Engineer: The target is large ribosomal subunit protein mL53 from Unionidae.

Target sequence: MSLKIKQAIGTLLQTFHLRAIKNFKFSFDPYGNNTRSVRDMVFHMHSPRILQTNQNCSMKVNVMSDKSEPRIDITFVDGHKVLFKTENLTTLDILQRLKTFNAEKDPKKDENAAEAVAATKKGKIARKK

Starting minibinder: MDELLKVAEKELKKLIKKAKKKGVYFTDEQIETMKAELKYMAKYAKNDKQMKQMAKAIYYYFFPQN

Modelled complex:
């Protein structure tokens, strides 16, 4: 179970991009409950590879002390705003939903990533000797 | 690049010290892992603000849960 989920997260992160996202705001209390997924997302979204996909994307980590529920507020470049109440969402859930929003707002996204992976796997070469 | 890493290490030390005051402790191994990740991220940070956010991201990733 957990290994397959980690692999699915890794696959989603390999092609993840911030091109459609204007800002991320992460809000959580470190001493509160059910904060693993929001803390994971903070870490993943600050990875150098992902940050380089949009250097104009604003990130804010809002640390709370009132045991309020964890959440992620996202504003897309088209002005659309989305709120994830992450208390009952896993990291995989959040990434999958973000992939859908990114795909709808970035028409070039998946074709380039799929081509790169496919190109590296084509290795059967006819030999002539 | 040295300047950004110094900013990040100072921020990480401050966060760890604050955690100790609240009874939250990190192992030496965890601290060395956090420092190694920070050194890697410092190569790609644009400014002090981003470097401090990277330090927070690493800190809360390793923050003990229950």
């Amino acid at each position: 179970m957990s290994l397959k989920i980690k692999q699915a997260i890794g696959t989603l992160l390999q092609t993840f991009h911030l091109r459609a996202i204007k800002n991320f705001k992460f809000s959580f209390d470190p001493y509160g409950n059910n904060t693993r997924s929001v803390r994971d997302m903070v870490f993943h979204m600050h990875s150098p590879r992902i940050l380089q996909t949009n250097q104009n994307c604003s990130m804010k980590v809002n640390v709370m002390s009132d045991k309020s529920e964890p959440r992620i507020d996202i504003t897309f470049v088209d002005g659309h705003k989305v709120l994830f109440k992450t208390e009952n969402l896993t990291t995989l859930d959040i990434l999958q939903r973000l992939k859908t929003f990114n795909a709808e707002k970035d028409p070039k996204k998946d074709e380039n990533a799929a081509e790169a992976v496919a190109a590296t796997k084509k290795g059967k070469i006819a030999r002539k000797k | 690049m040295d300047e950004l890493l110094k900013v990040a290490e100072k921020e990480l030390k401050k966060l760890i010290k604050k955690a100790k005051k609240k009874g939250v402790y990190f192992t030496d191994e965890q601290i060395e892992t956090m420092k190694a990740e920070l050194k890697y991220m410092a190569k790609y940070a644009k400014n002090d603000k981003q470097m401090k956010q990277m330090a927070k991201a690493i800190y809360y990733y390793f923050f003990p849960q229950n």

Analyst: All structures and binding effects discussed here are computed predictions, not measurements.

Engineer: Would the binder bind better or worse after A to Y at position 57?

Analyst: Far worse, by prediction, so the starting design remains the incumbent. A57, in the binder's third helix, nestles against the target's V42 and H46. With tyrosine, the binder cannot be placed with confidence, which suggests that the ring is too large for a space that suits a methyl group.

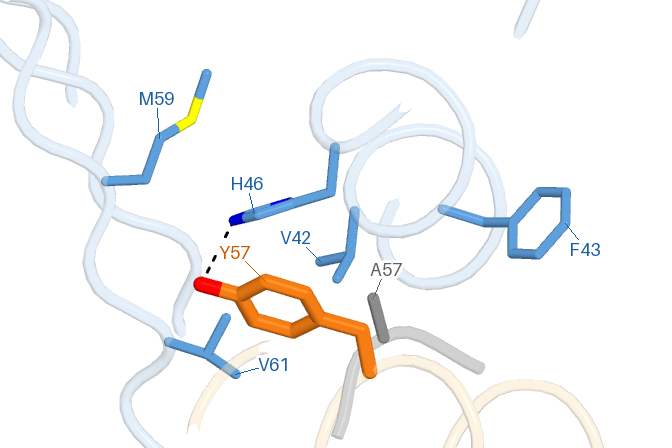
A to Y at position 57, with the old side chain gray, the new one orange, and target residues including V42, F43 and H46 blue. The close-ups each come from a single predicted structure, whose polar contacts are dashed; the text goes by what most predictions agree on, which may be fewer bonds.

Engineer: Real talk, is M to L at position 41 bad news for binding?

Analyst: No, good news: predicted binding rises, and this variant becomes the incumbent. In the binder's second helix, methionine touches target F43 and P48, while leucine keeps only P48. The contacts don't explain the gain, though a less flexible side chain may cost less to hold in place.

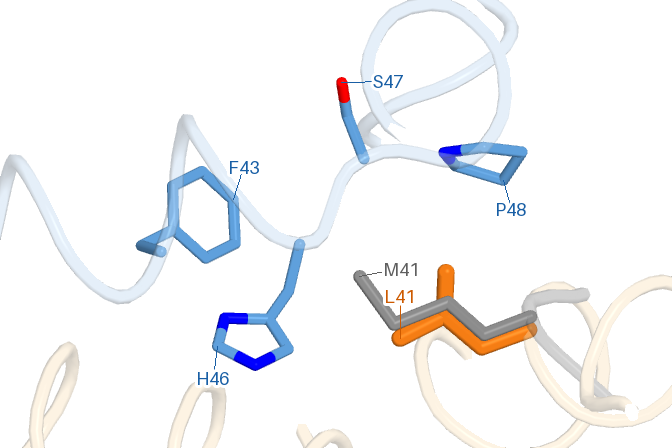
M to L at position 41, with target F43, H46, S47 and P48.

Engineer: Rate F to L at position 63 for its effect on binding.

Analyst: Harmful, most likely, going by the prediction, so F63 stays. Either residue in this binder loop lies against target P30 and Y31 and hydrogen bonds through its backbone to target R39. With the partners unchanged, my inference is that a flat aromatic face fits the proline and tyrosine rings better.

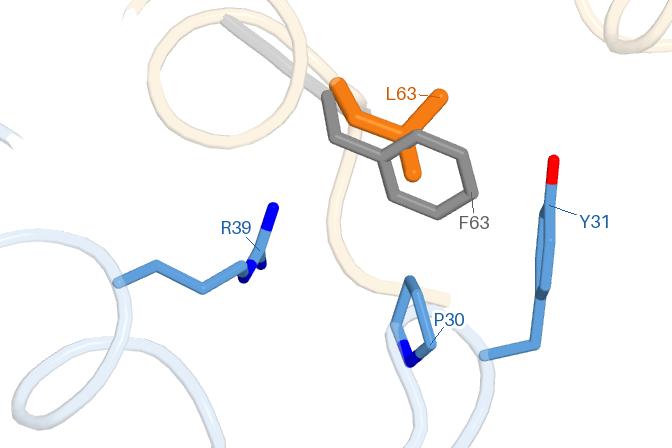
F to L at position 63, with target P30, Y31 and R39.

Engineer: Is binding better or worse with A to R at position 19 plus Y to W at position 60?

Analyst: Far worse, as modelled, and neither is kept. Binder position 19, in the first helix, grazes target Y31, and arginine also brushes target V63. In the third helix, tryptophan retains tyrosine's contacts with target F28, P30, R39 and V63, including the backbone hydrogen bond to R39. Elsewhere, binder K22 leaves target Y31, binder I58 leaves target F43, and binder Q53 loses its hydrogen bond to target H46. Added bulk may shift the binder, but neither replacement can be blamed alone.

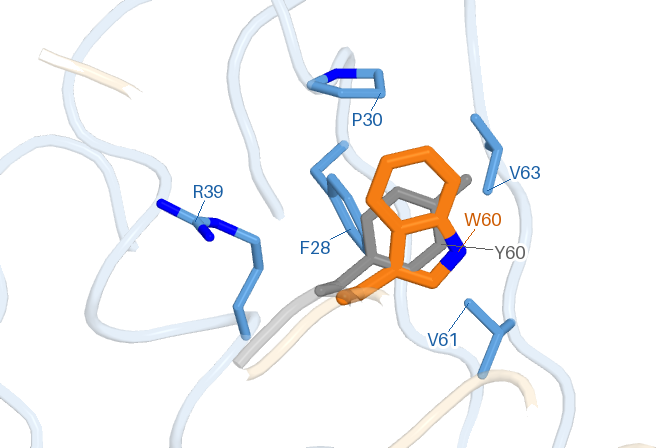
Y to W at position 60, with target F28, P30, R39 and V63.

Engineer: Is K to H at position 22 bad news?

Analyst: Yes, predicted binding suffers, so lysine stays. Both side chains reach from the binder's first helix to rest on target Y31, leaving no clear reason for the loss.

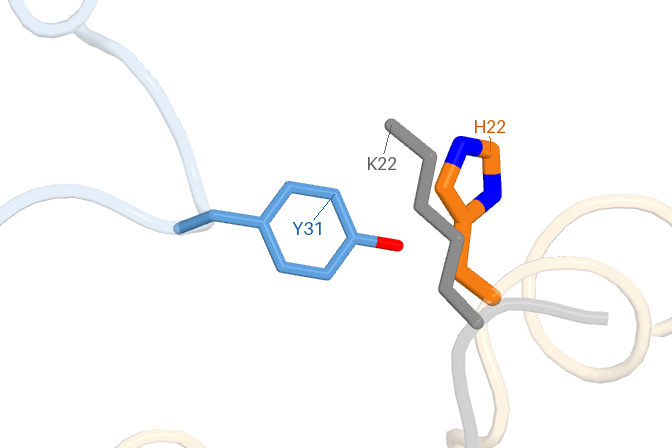
K to H at position 22, with target Y31.

Engineer: How would you rate Q to D at position 65?

Analyst: Beneficial, the prediction says, and D65 joins the incumbent. In the binder's tail, glutamine hydrogen bonds to target T35 and leans on target R39. Aspartate instead forms salt bridges with target R36 and R39, so matching their positive charge is the likely advantage. Binder Q53 also gains packing against target H46 and V61.

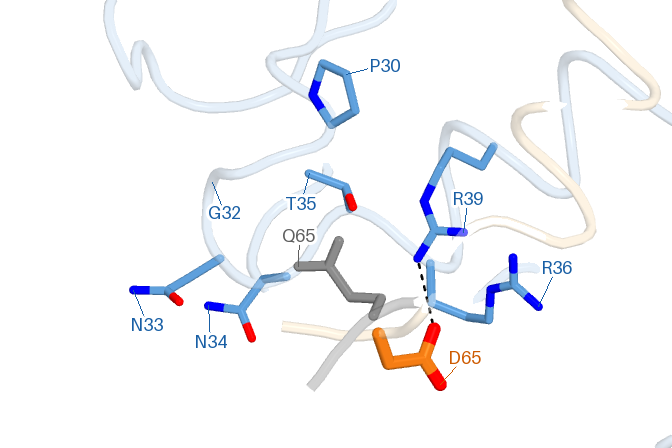
Q to D at position 65, with target residues including T35, R36 and R39.

Engineer: Would it bind better or worse after K to Y at position 22 and F to I at position 63?

Analyst: Much worse, by prediction, so the incumbent stands. Binder Y22 touches target Y31, as lysine does. Binder I63 keeps target Y31 and the backbone bond to R39 but loses P30. Binder V24 gains packing with target Y31, and binder Y59 a hydrogen bond to it, apparently without compensating. Losing the proline contact may matter, though the two replacements can't be separated here.

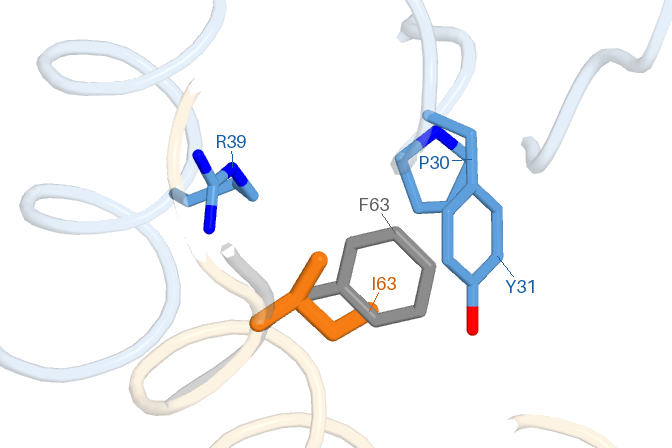
F to I at position 63, with target P30, Y31 and R39.

Engineer: Frankly, are E to M at position 37 and L to Y at position 41 bad news together?

Analyst: No, computed binding rises, and both carry forward. In the binder's second helix, glutamate hardly reaches target F43, whereas methionine settles against it. Tyrosine keeps leucine's contact with target P48 and adds S47. A nonpolar chain beside phenylalanine and a broader ring beside proline plausibly cover this surface better, but the credit belongs to the pair.

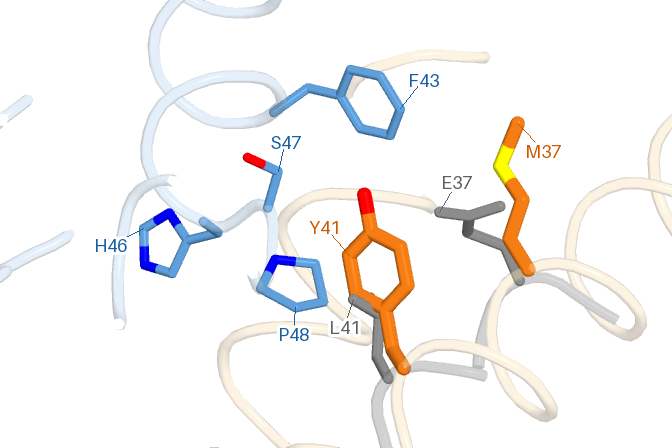
E to M at position 37 and L to Y at position 41, with target F43, H46, S47 and P48.

Engineer: Rate N to Q at position 66.

Analyst: Most likely beneficial, as modelled, making this the incumbent. At the binder's C-terminus, asparagine hydrogen bonds to the backbone of target Y31 and G32, while the longer glutamine lies against those residues instead. Binder Q50 picks up target L51, and binder F63 loses its packing with target R39. The new packing may outweigh what is given up.

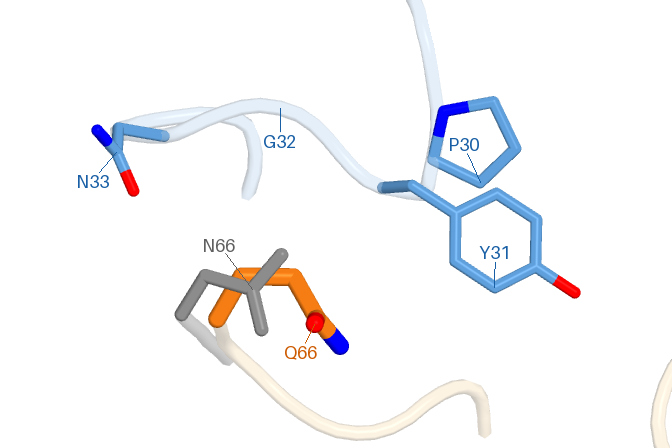
N to Q at position 66, with target P30, Y31, G32 and N33.

Engineer: Better or worse after K to E at position 18?

Analyst: Neither, predicted binding is similar, and the incumbent stays. This position in the binder's first helix makes no lasting target contact with either residue, which probably explains why reversing its charge matters little.

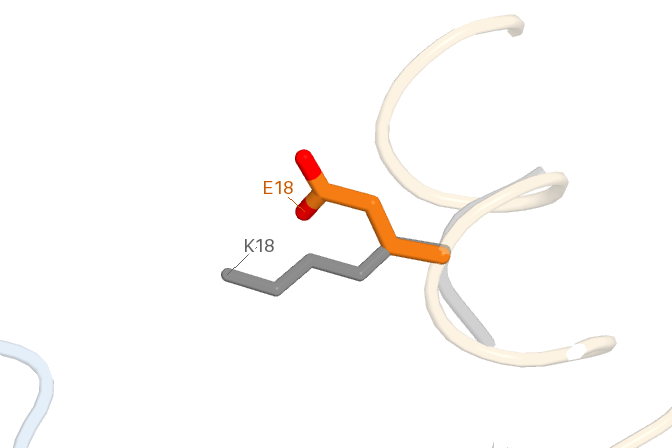
K to E at position 18, with no target residue near enough to show.

Engineer: Is Y to E at position 40 bad news for binding?

Analyst: No, the prediction is neutral, though the variant isn't adopted. Tyrosine in the binder's second helix rests on target P48, and glutamate has no steady partner. That contact seems dispensable, perhaps because binder Y41 and Y44 also cover the proline.

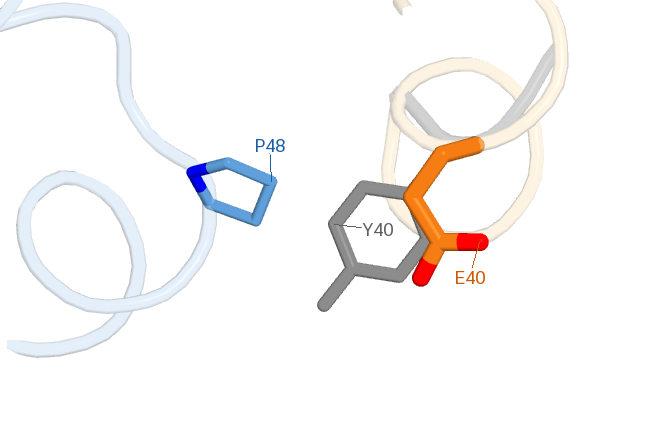
Y to E at position 40, with target P48.

Engineer: What's your rating for A to S at position 19?

Analyst: Neutral, most likely, by the computation, so alanine stays. Both small side chains only skim target Y31 from the binder's first helix, and the added hydroxyl finds no new target partner.

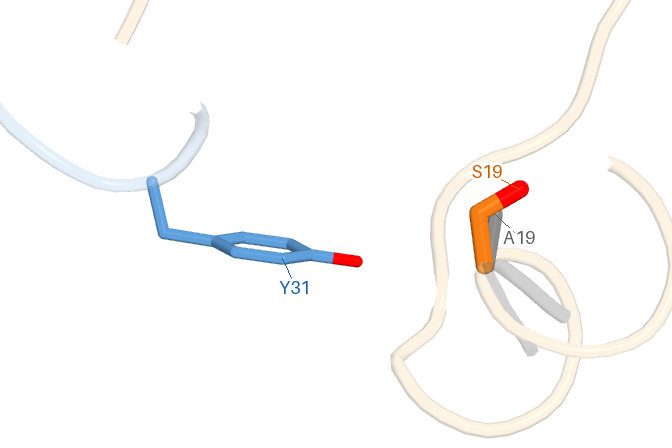
A to S at position 19, with target Y31.

Engineer: Would binding be better or worse after K to T at position 22?

Analyst: Neither, it's expected to be similar, and the incumbent keeps K22. Threonine preserves the packing against target Y31 and adds a hydrogen bond to it, while binder Q50 loses target L51. Those changes may offset each other.

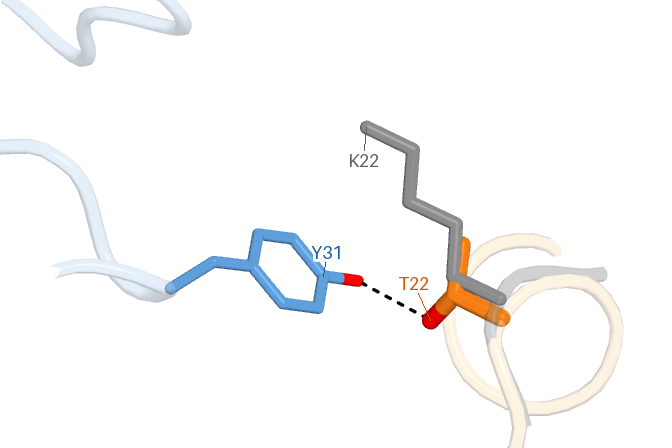
K to T at position 22, with target Y31.

Engineer: Real talk, is F to L at position 63 with Q to N at position 66 bad news?

Analyst: Yes, modelled binding suffers, and both are dropped. Binder L63 still touches target P30 and Y31 and keeps its backbone bond to R39, but loses the one to R36. Binder N66 trades packing against target Y31 and G32 for a hydrogen bond to that tyrosine's backbone. Binder Y59 gains a hydrogen bond to target Y31, while binder V24 and Q50 lose target Y31 and L51, respectively. Earlier single replacements favor F63 and Q66, so both changes may contribute.

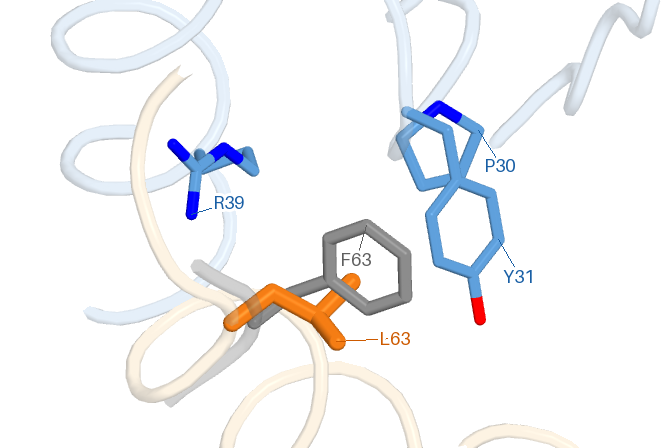
F to L at position 63, with target P30, Y31 and R39.

Engineer: Rate K to R at position 18.

Analyst: Neutral, according to the prediction, so nothing changes. Arginine keeps the positive charge on the binder's first helix and, like lysine, makes no sustained contact with the target.

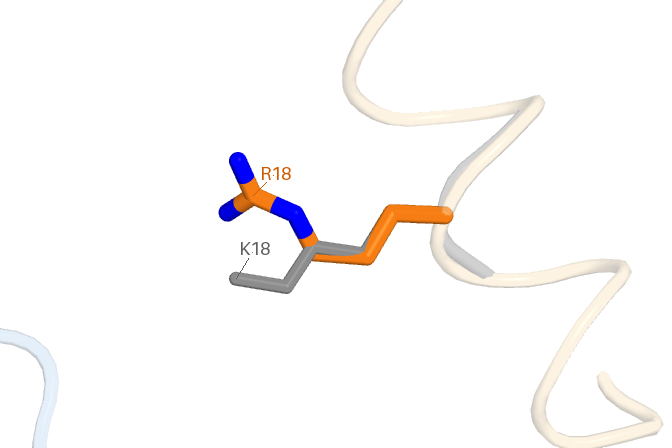
K to R at position 18, with no target residue near enough to show.

Engineer: Better or worse after K to D at position 18 and Y to K at position 44?

Analyst: Worse, the prediction suggests, and the incumbent holds. Binder position 18 still has no steady target partner. In the second helix, tyrosine lies on target P48, while lysine touches P48 and Q52. Since position 18 tolerates other replacements, I suspect the lost ring at 44, but this variant doesn't isolate it.

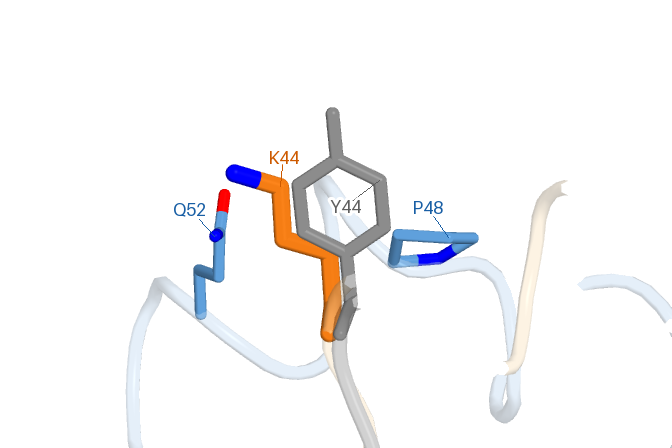
Y to K at position 44, with target P48 and Q52.

Engineer: Which design comes out best overall?

Analyst: The incumbent carrying M37, Y41, D65 and Q66. It is predicted to bind far better than the start, with a confidently modelled interface.

Final sequence: MDELLKVAEKELKKLIKKAKKKGVYFTDEQIETMKAMLKYYAKYAKNDKQMKQMAKAIYYYFFPDQ

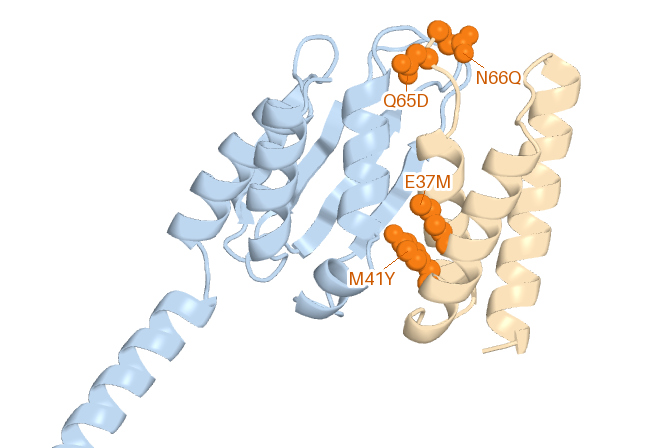
The final complex, with the target pale blue, the binder pale orange, and side chains that differ from the start as orange spheres.

Engineer: What does this target want from a binder?

Analyst: The predictions favor close nonpolar packing beside an acidic tail. In the binder's third helix, that means a small A57 against target V42 and H46. Around it, binder Q53 hydrogen bonds to target H46 and M59, binder I58 and Y61 cover target F43, and binder Y60 meets target F28, P30, R39 and V63. In the second helix, they favor M37 and Y41 together, with Y44 retained, across target F43, S47 and P48. In the tail, they favor aromatic F63 on target P30 and Y31, negative D65 at target R36 and R39, and Q66 over asparagine.

They argue against a large ring at binder position 57, leucine at 63, and histidine at 22, where lysine or threonine serves. The pairs R19 with W60, Y22 with I63, and D18 with K44 are also disfavored. The single replacements at 18, 19 and 40 change predicted binding little, so those positions appear to offer some freedom.